Mutating a nanobody against bacterial RNA pyrophosphohydrolase

Target, bacterial RNA pyrophosphohydrolase: MIDSEGFRPNVGIILANDNGQVLWAKRIGHNAWQFPQGGIHFGETPEQALYRELREEVGLLPEHVQIIAQTKGWLRYRLPHRYIRPDSDPVCIGQKQKWFLLKLTASTRHIQLNLSDPPEFDEWQWVSYWYPLGQVVNFKRDVYRKAMMELCMLLPQQQTFEKSSL

Starting nanobody: EVQLVESGGGLVQPGGSLTLSCAASGSTLRIRNAAWYRQAPGKKRELVAEISSGGSTGYMDSVKGRFTISRDNAKNSVYLQMNSLRAEDTAVYYCAADADGGIPGLLTHWGQGTLVTVSS

Modelled complex:
């Protein structure tokens, strides 16, 4: 469903492990990596869409994760002009996203990329929290930056305490 | 270039049934997420039904229980079974898909539409 401003609602997923690393996944058939994401279906809440996308793209169930935080509002990005269909009604000019920070609470063996057909991803890896910001396609970078900035303070991060006597 | 081709539209009496089909043509495109939209004359294009690559479905309230979206990945096709058709279901029906080579999570591929007319 495209809103009155031309934006399609979507959820983004930042899945963290105990070391503060995040799941980064490769789109099947592309040399392009991204966080898991997907559209919000008609009648879904953002949280319902989150769990559906988590299962379909990453194979994880609600019991395998803990929701740590979500972004407070919608974060928008515009499509490159070449992807806009001006003959559509309504015209889709971009996506608006709610982002969730999740903690994986189960074994990584529960991560399964092949539960959908065709699958969205064919490879995944743990990366440092900020690594995706330098890798994501340019038109998504501002939304990634804003989401990651809002959520980073709630990430379990390992910090070196040079004065461990504190 | 990838194109989606709809078929199965036509004239049908109220209470009747039609099956719409949507197939990708001219490429190795694999349909991932798909949806059916419709547009009646003078109205906005509206989402009717959607299906994810994992088989999850969603429907607009006015078609729940009457319409069924399905997919056949071996045929790279998506279907809309429309039962108990009403005059208000008269519209051009469009297939849309998120497919290989597109922007993730965006239905960037659209068909040209197939007309469904429900009339006595």
């Amino acid at each position: 469903m495209i809103d009155s401003e031309g934006f399609r609602p979507n959820v983004g997923i930042i899945l963290a492990n105990d070391n503060g690393q995040v799941l980064w996944a490769k789109r099947i058939g592309h040399n392009a990596w991204q966080f898991p994401q997907g559209g919000i279906h008609f009648g879904e809440t953002p949280e319902q869409a989150l769990y559906r996308e988590l299962r379909e793209e990453v194979g994880l169930l609600p019991e395998h994760v803990q929701i740590i935080a979500q972004t407070k509002g919608w974060l928008r990005y515009r499509l490159p002009h070449r992807y806009i269909r001006p003959d559509s009604d309504p015209v889709c000019i971009g996506q608006k996203q709610k982002w969730f920070l999740l903690k994986l609470t189960a074994s990584t063996r529960h991560i399964q990329l092949n539960l959908s057909d065709p699958p969205e991803f064919d490879e995944w890896q743990w990366v440092s929290y900020w690594y995706p910001l330098g890798q994501v396609v340019n038109f998504k970078r501002d939304v990634y930056r804003k989401a990651m900035m809002e959520l980073c303070m709630l990430l379990p991060q390992q910090q070196t305490f040079e004065k461990s006597s504190l | 270039e990838v194109q989606l081709v709809e078929s199965g539209g036509g004239l049908v009496q109220p209470g009747g049934s039609l099956t719409l089909s949507c197939a990708a043509s001219g490429s190795t495109l694999r349909i991932r997420n798909a949806a059916w939209y419709r547009q009646a004359p003078g109205k906005k294009r509206e989402l009717v039904a959607e299906i994810s690559s994992g088989g999850s479905t969603g429907y607009m309230d006015s078609v729940k229980g009457r319409f069924t979206i399905s997919r056949d990945n071996a045929k790279n096709s998506v279907y809309l079974q429309m039962n108990s058709l009403r005059a208000e279901d008269t519209a051009v029906y469009y297939c849309a898909a998120d497919a290989d080579g597109g922007i993730p999570g965006l239905l960037t591929h659209w068909g040209q539409g197939t007309l469904v007319t429900v009339s006595s």

Numbering is sequential along each chain rather than by an antibody scheme. Every structure and outcome here comes from computation, with no experimental measurement behind it.

The site mixes charged loops with nonpolar surface. Nanobody Arg30 and Arg32, in CDR1, form salt bridges with target Asp117 and Glu120, while CDR2 lies against target His41, Arg52 and Glu56. CDR3 reaches target Arg27 and a hydrophobic patch of target Leu79, Tyr83 and Phe139, and the framework meets target Asp89. Below, residues belong to the nanobody unless marked as the target's. Each variant is built on and compared with the baseline, the best design so far.

Variant 1. p.Arg30Val + p.Ser53His + p.Gly101Val is predicted to be damaging. Valine cannot keep Arg30's salt bridge to target Asp117, and the other mutations add bulk where contact was light. The variant has no reliable pose, so the missing charge is only a plausible cause.

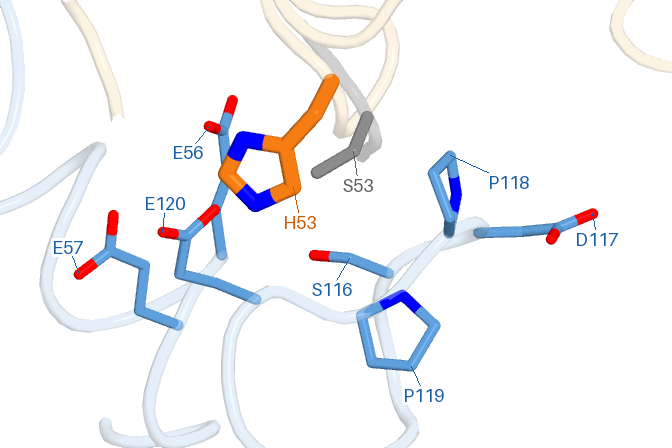
p.Ser53His near target Glu56 and Ser116 to Glu120, with the old side chain gray, the new one orange and target residues blue. The close-ups each come from a single predicted structure, whose polar contacts are dashed; a bond that most other predictions lack is treated as absent in the text.

Variant 2. p.Glu50Gln + p.Leu106Ser gives a predicted loss. In the baseline, Glu50 rests against target His41 and hydrogen-bonds to the backbone of target Phe42, while Leu106 covers target Leu79. A weaker hydrogen bond or lost hydrophobic contact could be responsible, but the new complex is too uncertain to tell.

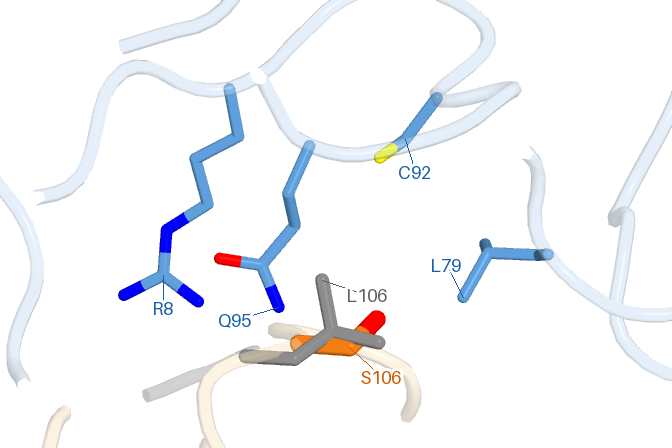
p.Leu106Ser with target Arg8, Leu79, Cys92 and Gln95.

Variant 3. For p.Gly102Glu + p.Thr108Asn, the predicted effect is negative. Gly102 hydrogen-bonds through its backbone to target Arg27, and Thr108 grazes target Arg85. Glutamate near an arginine looks attractive, yet the variant cannot be placed confidently, and the old contacts do not explain why.

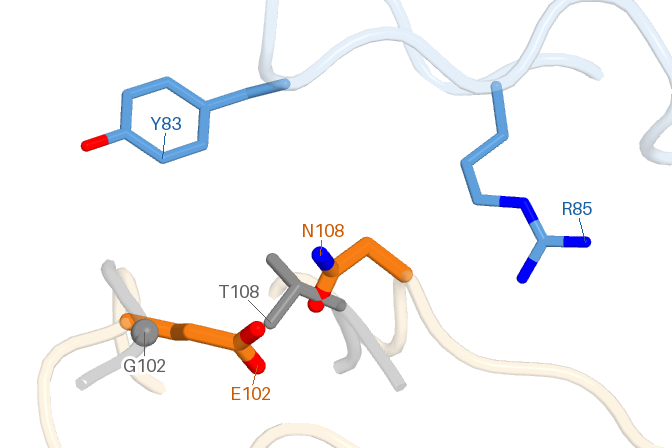
p.Gly102Glu and p.Thr108Asn with target Tyr83 and Arg85.

Variant 4. p.Asp98Arg + p.Asp100Ile is predicted to be advantageous and becomes the baseline. Neither aspartate engaged the target much. Now Arg98 forms a salt bridge with target Glu120, and Ile100 lies against target Pro118. Arg32 also engages that loop more fully, though Ile103 leaves target Phe139. Replacing acids with a cation and a hydrophobe probably suits this acidic, proline-rich loop.

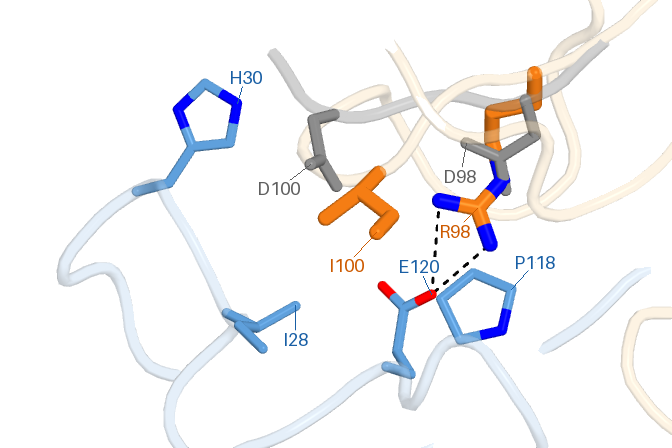
p.Asp100Ile and p.Asp98Arg with target Ile28, His30, Pro118 and Glu120.

Variant 5. p.Gly101Phe + p.Leu106Lys brings a large predicted loss. The baseline's Gly101 backbone hydrogen-bonds to target Arg27 and His30, and Leu106 contacts target Leu79 and Cys92. No dependable pose emerges, but a ring may crowd the first site, and a charge is probably unwelcome at the second.

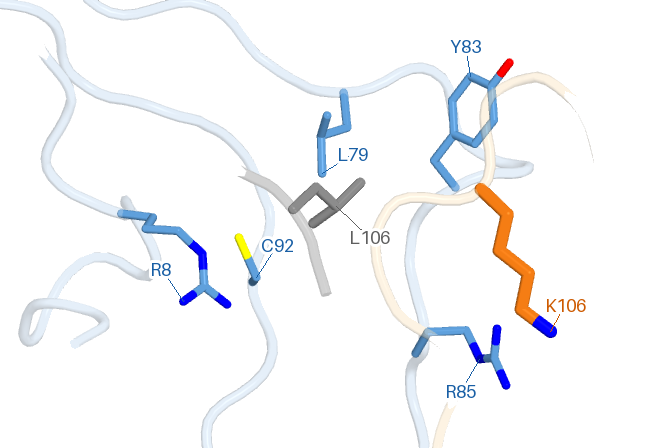
p.Leu106Lys, laid onto the earlier design's pose, with target Leu79, Tyr83, Arg85 and Cys92.

Variant 6. p.Ser53Ala + p.Gly102Asp yields a predicted gain, and both mutations are carried forward. Ala53 skims the target as serine did, Asp102 keeps the backbone bond to target Arg27, and neighbouring Gly54 gains a backbone hydrogen bond to target Glu56. A small settling of CDR2 may help. Asp102 shows no salt bridge, and neither mutation can take sole credit.

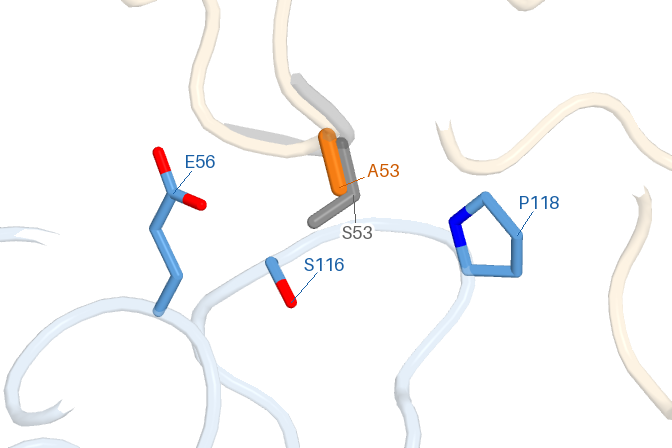
p.Ser53Ala with target Glu56, Ser116 and Pro118.

Variant 7. The predicted effect of p.Arg98Asp + p.Thr108Leu is negative. Asp98 gives up the salt bridge to target Glu120, while position 108 trades a backbone hydrogen bond to target Arg85 for contact with target Tyr83. Gly54 also loses its bond. The added nonpolar contact apparently cannot repay these polar losses.

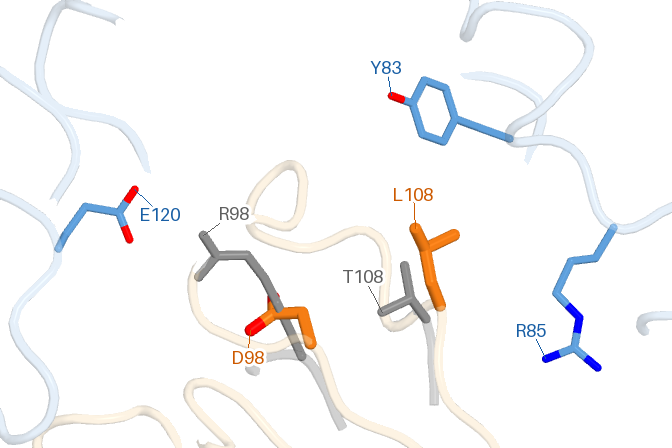
p.Thr108Leu and p.Arg98Asp with target Tyr83, Arg85 and Glu120.

Variant 8. p.Gly101Tyr + p.Leu107Lys is predicted to be severely damaging. Tyr101 only brushes target Arg27 and His30, where glycine made backbone hydrogen bonds, and Arg32 slips off target Pro118 and Pro119. Lys107 finds no steady partner, whereas leucine grazed target Arg8. As in variant 5, a ring at 101 may distort the loop, though a new lysine confounds both cases.

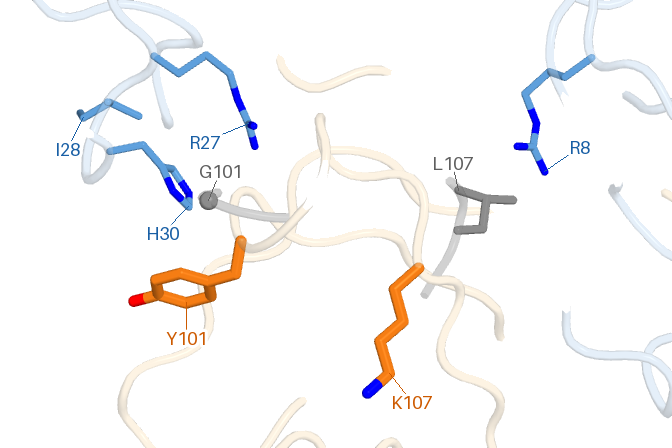
p.Gly101Tyr and p.Leu107Lys with target Arg8, Arg27, Ile28 and His30.

Variant 9. p.Arg32His + p.Pro104Glu is predicted to be tolerated, with no clear change, so the baseline stays. Where proline leaned on target Arg27 and Gln37, Glu104 adds salt bridges to target Arg27 and Lys140 and hydrogen bonds to target Gln34 and Gln37. His32, however, reduces the salt bridge with target Glu120 to a hydrogen bond. The effects may cancel.

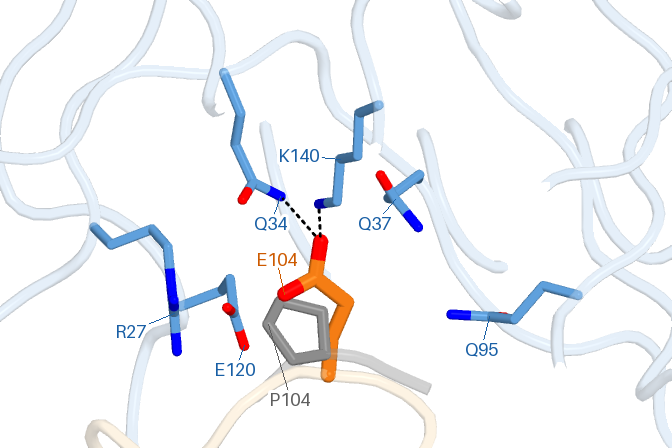
p.Pro104Glu with target Arg27, Gln34, Gln37, Gln95 and Lys140.

Variant 10. With p.Ala53Tyr + p.Gly54Lys + p.Thr108Arg, the predicted loss is large. In the baseline, Ala53 and Gly54 sit beside target Glu56, and the Thr108 backbone bonds to target Arg85. Crowding in CDR2 or repulsion between the arginines is conceivable, but there is no trustworthy pose to check.

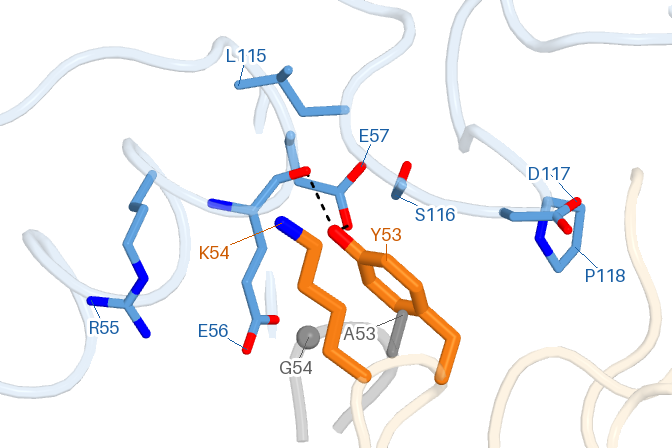
p.Ala53Tyr and p.Gly54Lys with target Arg55 to Glu57 and Leu115 to Pro118.

Variant 11. p.Ala53Ser + p.Arg98Asp + p.Asp102Gly has a negative predicted effect. These reversions leave Ile100 as the only change from the start. Contacts at 53 and 102 hardly alter, but the bridge from 98 to target Glu120 disappears, and CDR1 loses contacts with target Pro118 and Pro119. Together with variant 7, this suggests that arginine suits 98 better than aspartate, although neither variant isolates it.

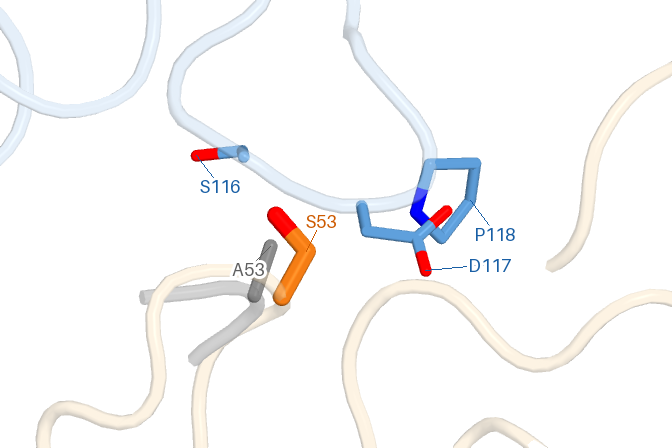
p.Ala53Ser with target Ser116, Asp117 and Pro118.

Variant 12. For p.Gly101Ser + p.Pro104Tyr + p.Leu106Ile, the predicted effect is positive, and all three join the baseline. Position 104 leaves target Arg27, Gln37 and Gln95 to lay its new ring against target Val137 and Phe139. Ile106 keeps target Leu79 and adds target Tyr83 and Phe139. Ser101 retains the backbone bond to target His30, while Ile100 takes over the one to target Arg27. Better hydrophobic coverage probably outweighs Arg32's lost contacts with the target prolines.

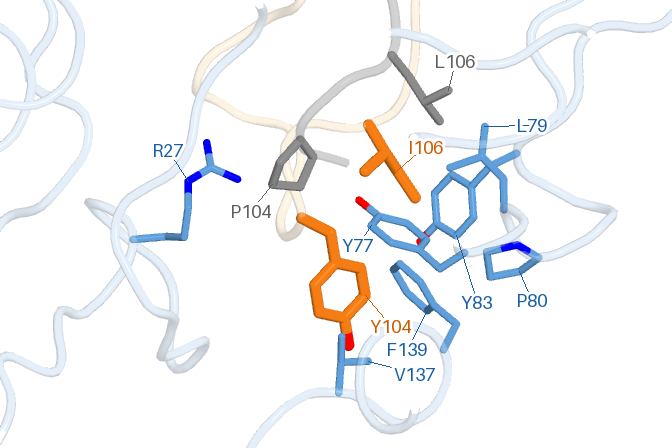
p.Pro104Tyr and p.Leu106Ile, with the old binder laid onto the new pose, near target Leu79, Tyr83, Val137 and Phe139.

Variant 13. p.Arg30Met + p.Gly58Arg produces a large predicted loss. Met30 still touches target Pro118 but cannot pair with target Asp117, and some framework contacts with target Asp89 and Pro90 go. Arg58 spreads over target His41, Phe42 and Glu44 without compensating. As in variant 1, losing Arg30's charge is a likely contributor.

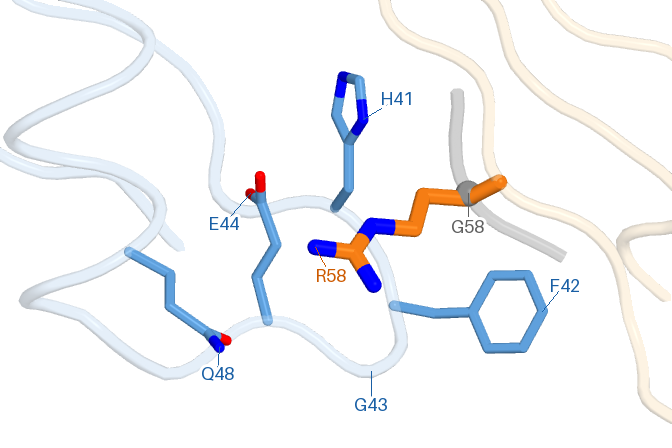
p.Gly58Arg with target His41, Phe42, Gly43, Glu44 and Gln48.

Variant 14. p.Arg32Asn + p.Gly54Gln + p.Tyr59Leu is predicted to be strongly damaging. Asn32 offers target Glu120 a hydrogen bond in place of a salt bridge, and Ile100 loses its backbone bond to target His30. Gln54 gains contact with target Glu56 and Ser116, while 59 stays marginal. The lost charge may matter, but histidine at 32 was tolerated alongside Glu104, so context probably counts too.

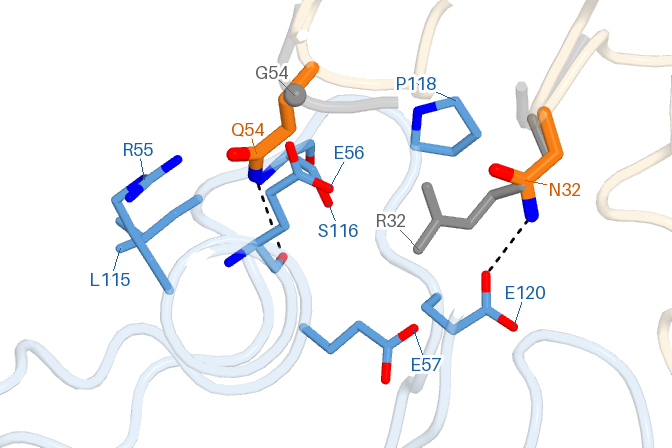
p.Gly54Gln and p.Arg32Asn with target Glu56, Ser116, Pro118 and Glu120.

Variant 15. The predicted effect of p.Gly54Leu + p.Asp102Phe is strongly negative. Leu54 nestles against target Arg55, Glu56, Leu115 and Ser116, where glycine made little contact, and Phe102 keeps the backbone bond to target Arg27. These local contacts do not explain the loss. Farther away, Gln39 and Arg45 release the target's Asp89–Pro90 loop, suggesting that the added bulk shifts the whole nanobody.

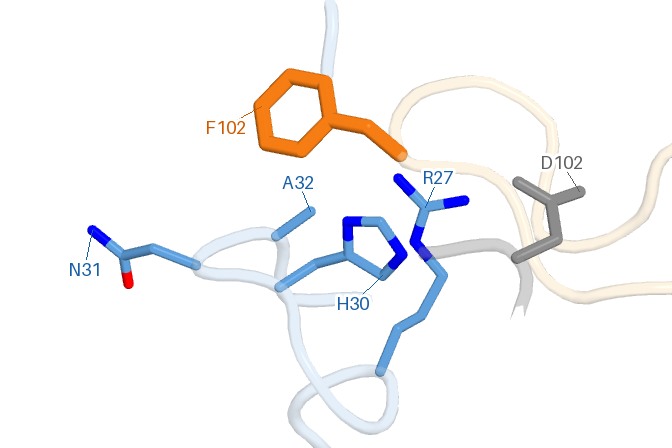
p.Asp102Phe, with the old binder laid onto the new pose, near target Arg27, His30, Asn31 and Ala32.

Variant 16. p.Arg30Tyr + p.Tyr104Thr leads to a large predicted loss. Tyr30 forfeits the bridge to target Asp117 and scarcely reaches target Pro118. Thr104 contacts target Tyr83 and Phe139, but leaves target Val137, and Ile106 loses both aromatic partners. The charged and hydrophobic anchors both appear to suffer.

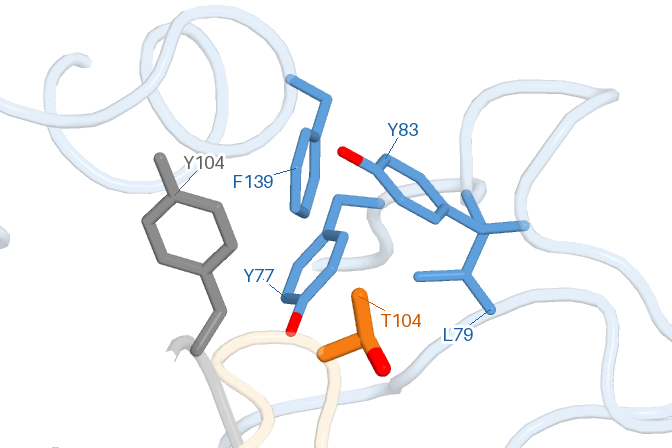
p.Tyr104Thr, with the old binder laid onto the new pose, near target Tyr77, Leu79, Tyr83 and Phe139.

Variant 17. p.Arg32Tyr + p.Tyr104Leu is predicted to be highly damaging. It removes both the cation paired with target Glu120 and the ring lying on target Val137 and Phe139. Either could matter, and without a credible pose it is unclear whether leucine can stand in for tyrosine.

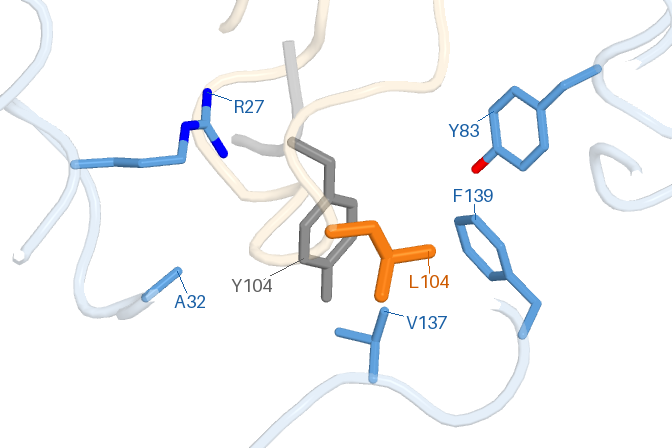
p.Tyr104Leu with target Arg27, Tyr83, Val137 and Phe139.

The best design is variant 12, a large predicted gain over the start, with an interface modelled at moderate confidence. It carries p.Ser53Ala + p.Asp98Arg + p.Asp100Ile + p.Gly101Ser + p.Gly102Asp + p.Pro104Tyr + p.Leu106Ile.

Final nanobody: EVQLVESGGGLVQPGGSLTLSCAASGSTLRIRNAAWYRQAPGKKRELVAEISAGGSTGYMDSVKGRFTISRDNAKNSVYLQMNSLRAEDTAVYYCAARAISDIYGILTHWGQGTLVTVSS

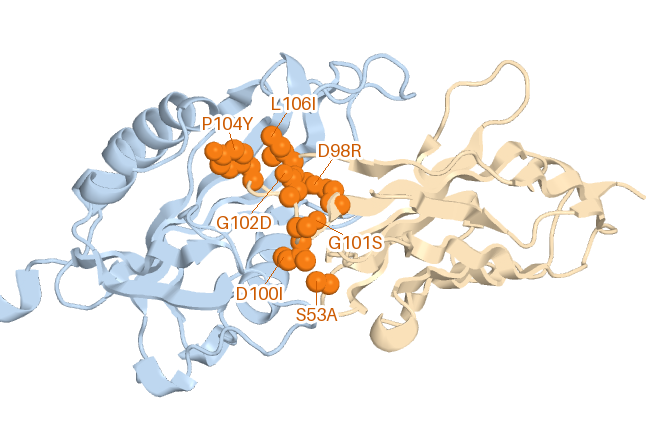
The whole final complex, with the target pale blue, the binder pale orange and side chains that differ from the start as orange spheres.

For this target, the predictions favor cations facing the acidic loop and hydrophobes covering the nonpolar patch, though mutations always came in groups and individual roles are inferred. Arg30 and Arg32 pair with target Asp117 and Glu120, and nonpolar Ile100 covers target Ile28 and Pro118. Aromatic Tyr104 and branched Ile106 together cover target Leu79, Tyr83, Val137 and Phe139. Arginine is favored over aspartate at 98, although in the final model it sits against the like-charged target Arg8 without its earlier salt bridge.

The predictions also favor small residues at 53, 54 and 101, backbone hydrogen bonds from CDR3 to target Arg27 and His30, and continued framework contact with target Asp89 and Pro90. They argue against removing the CDR1 arginines without compensation, placing serine or lysine at 106, and adding bulk to CDR2, where extra local contacts repeatedly come with losses elsewhere.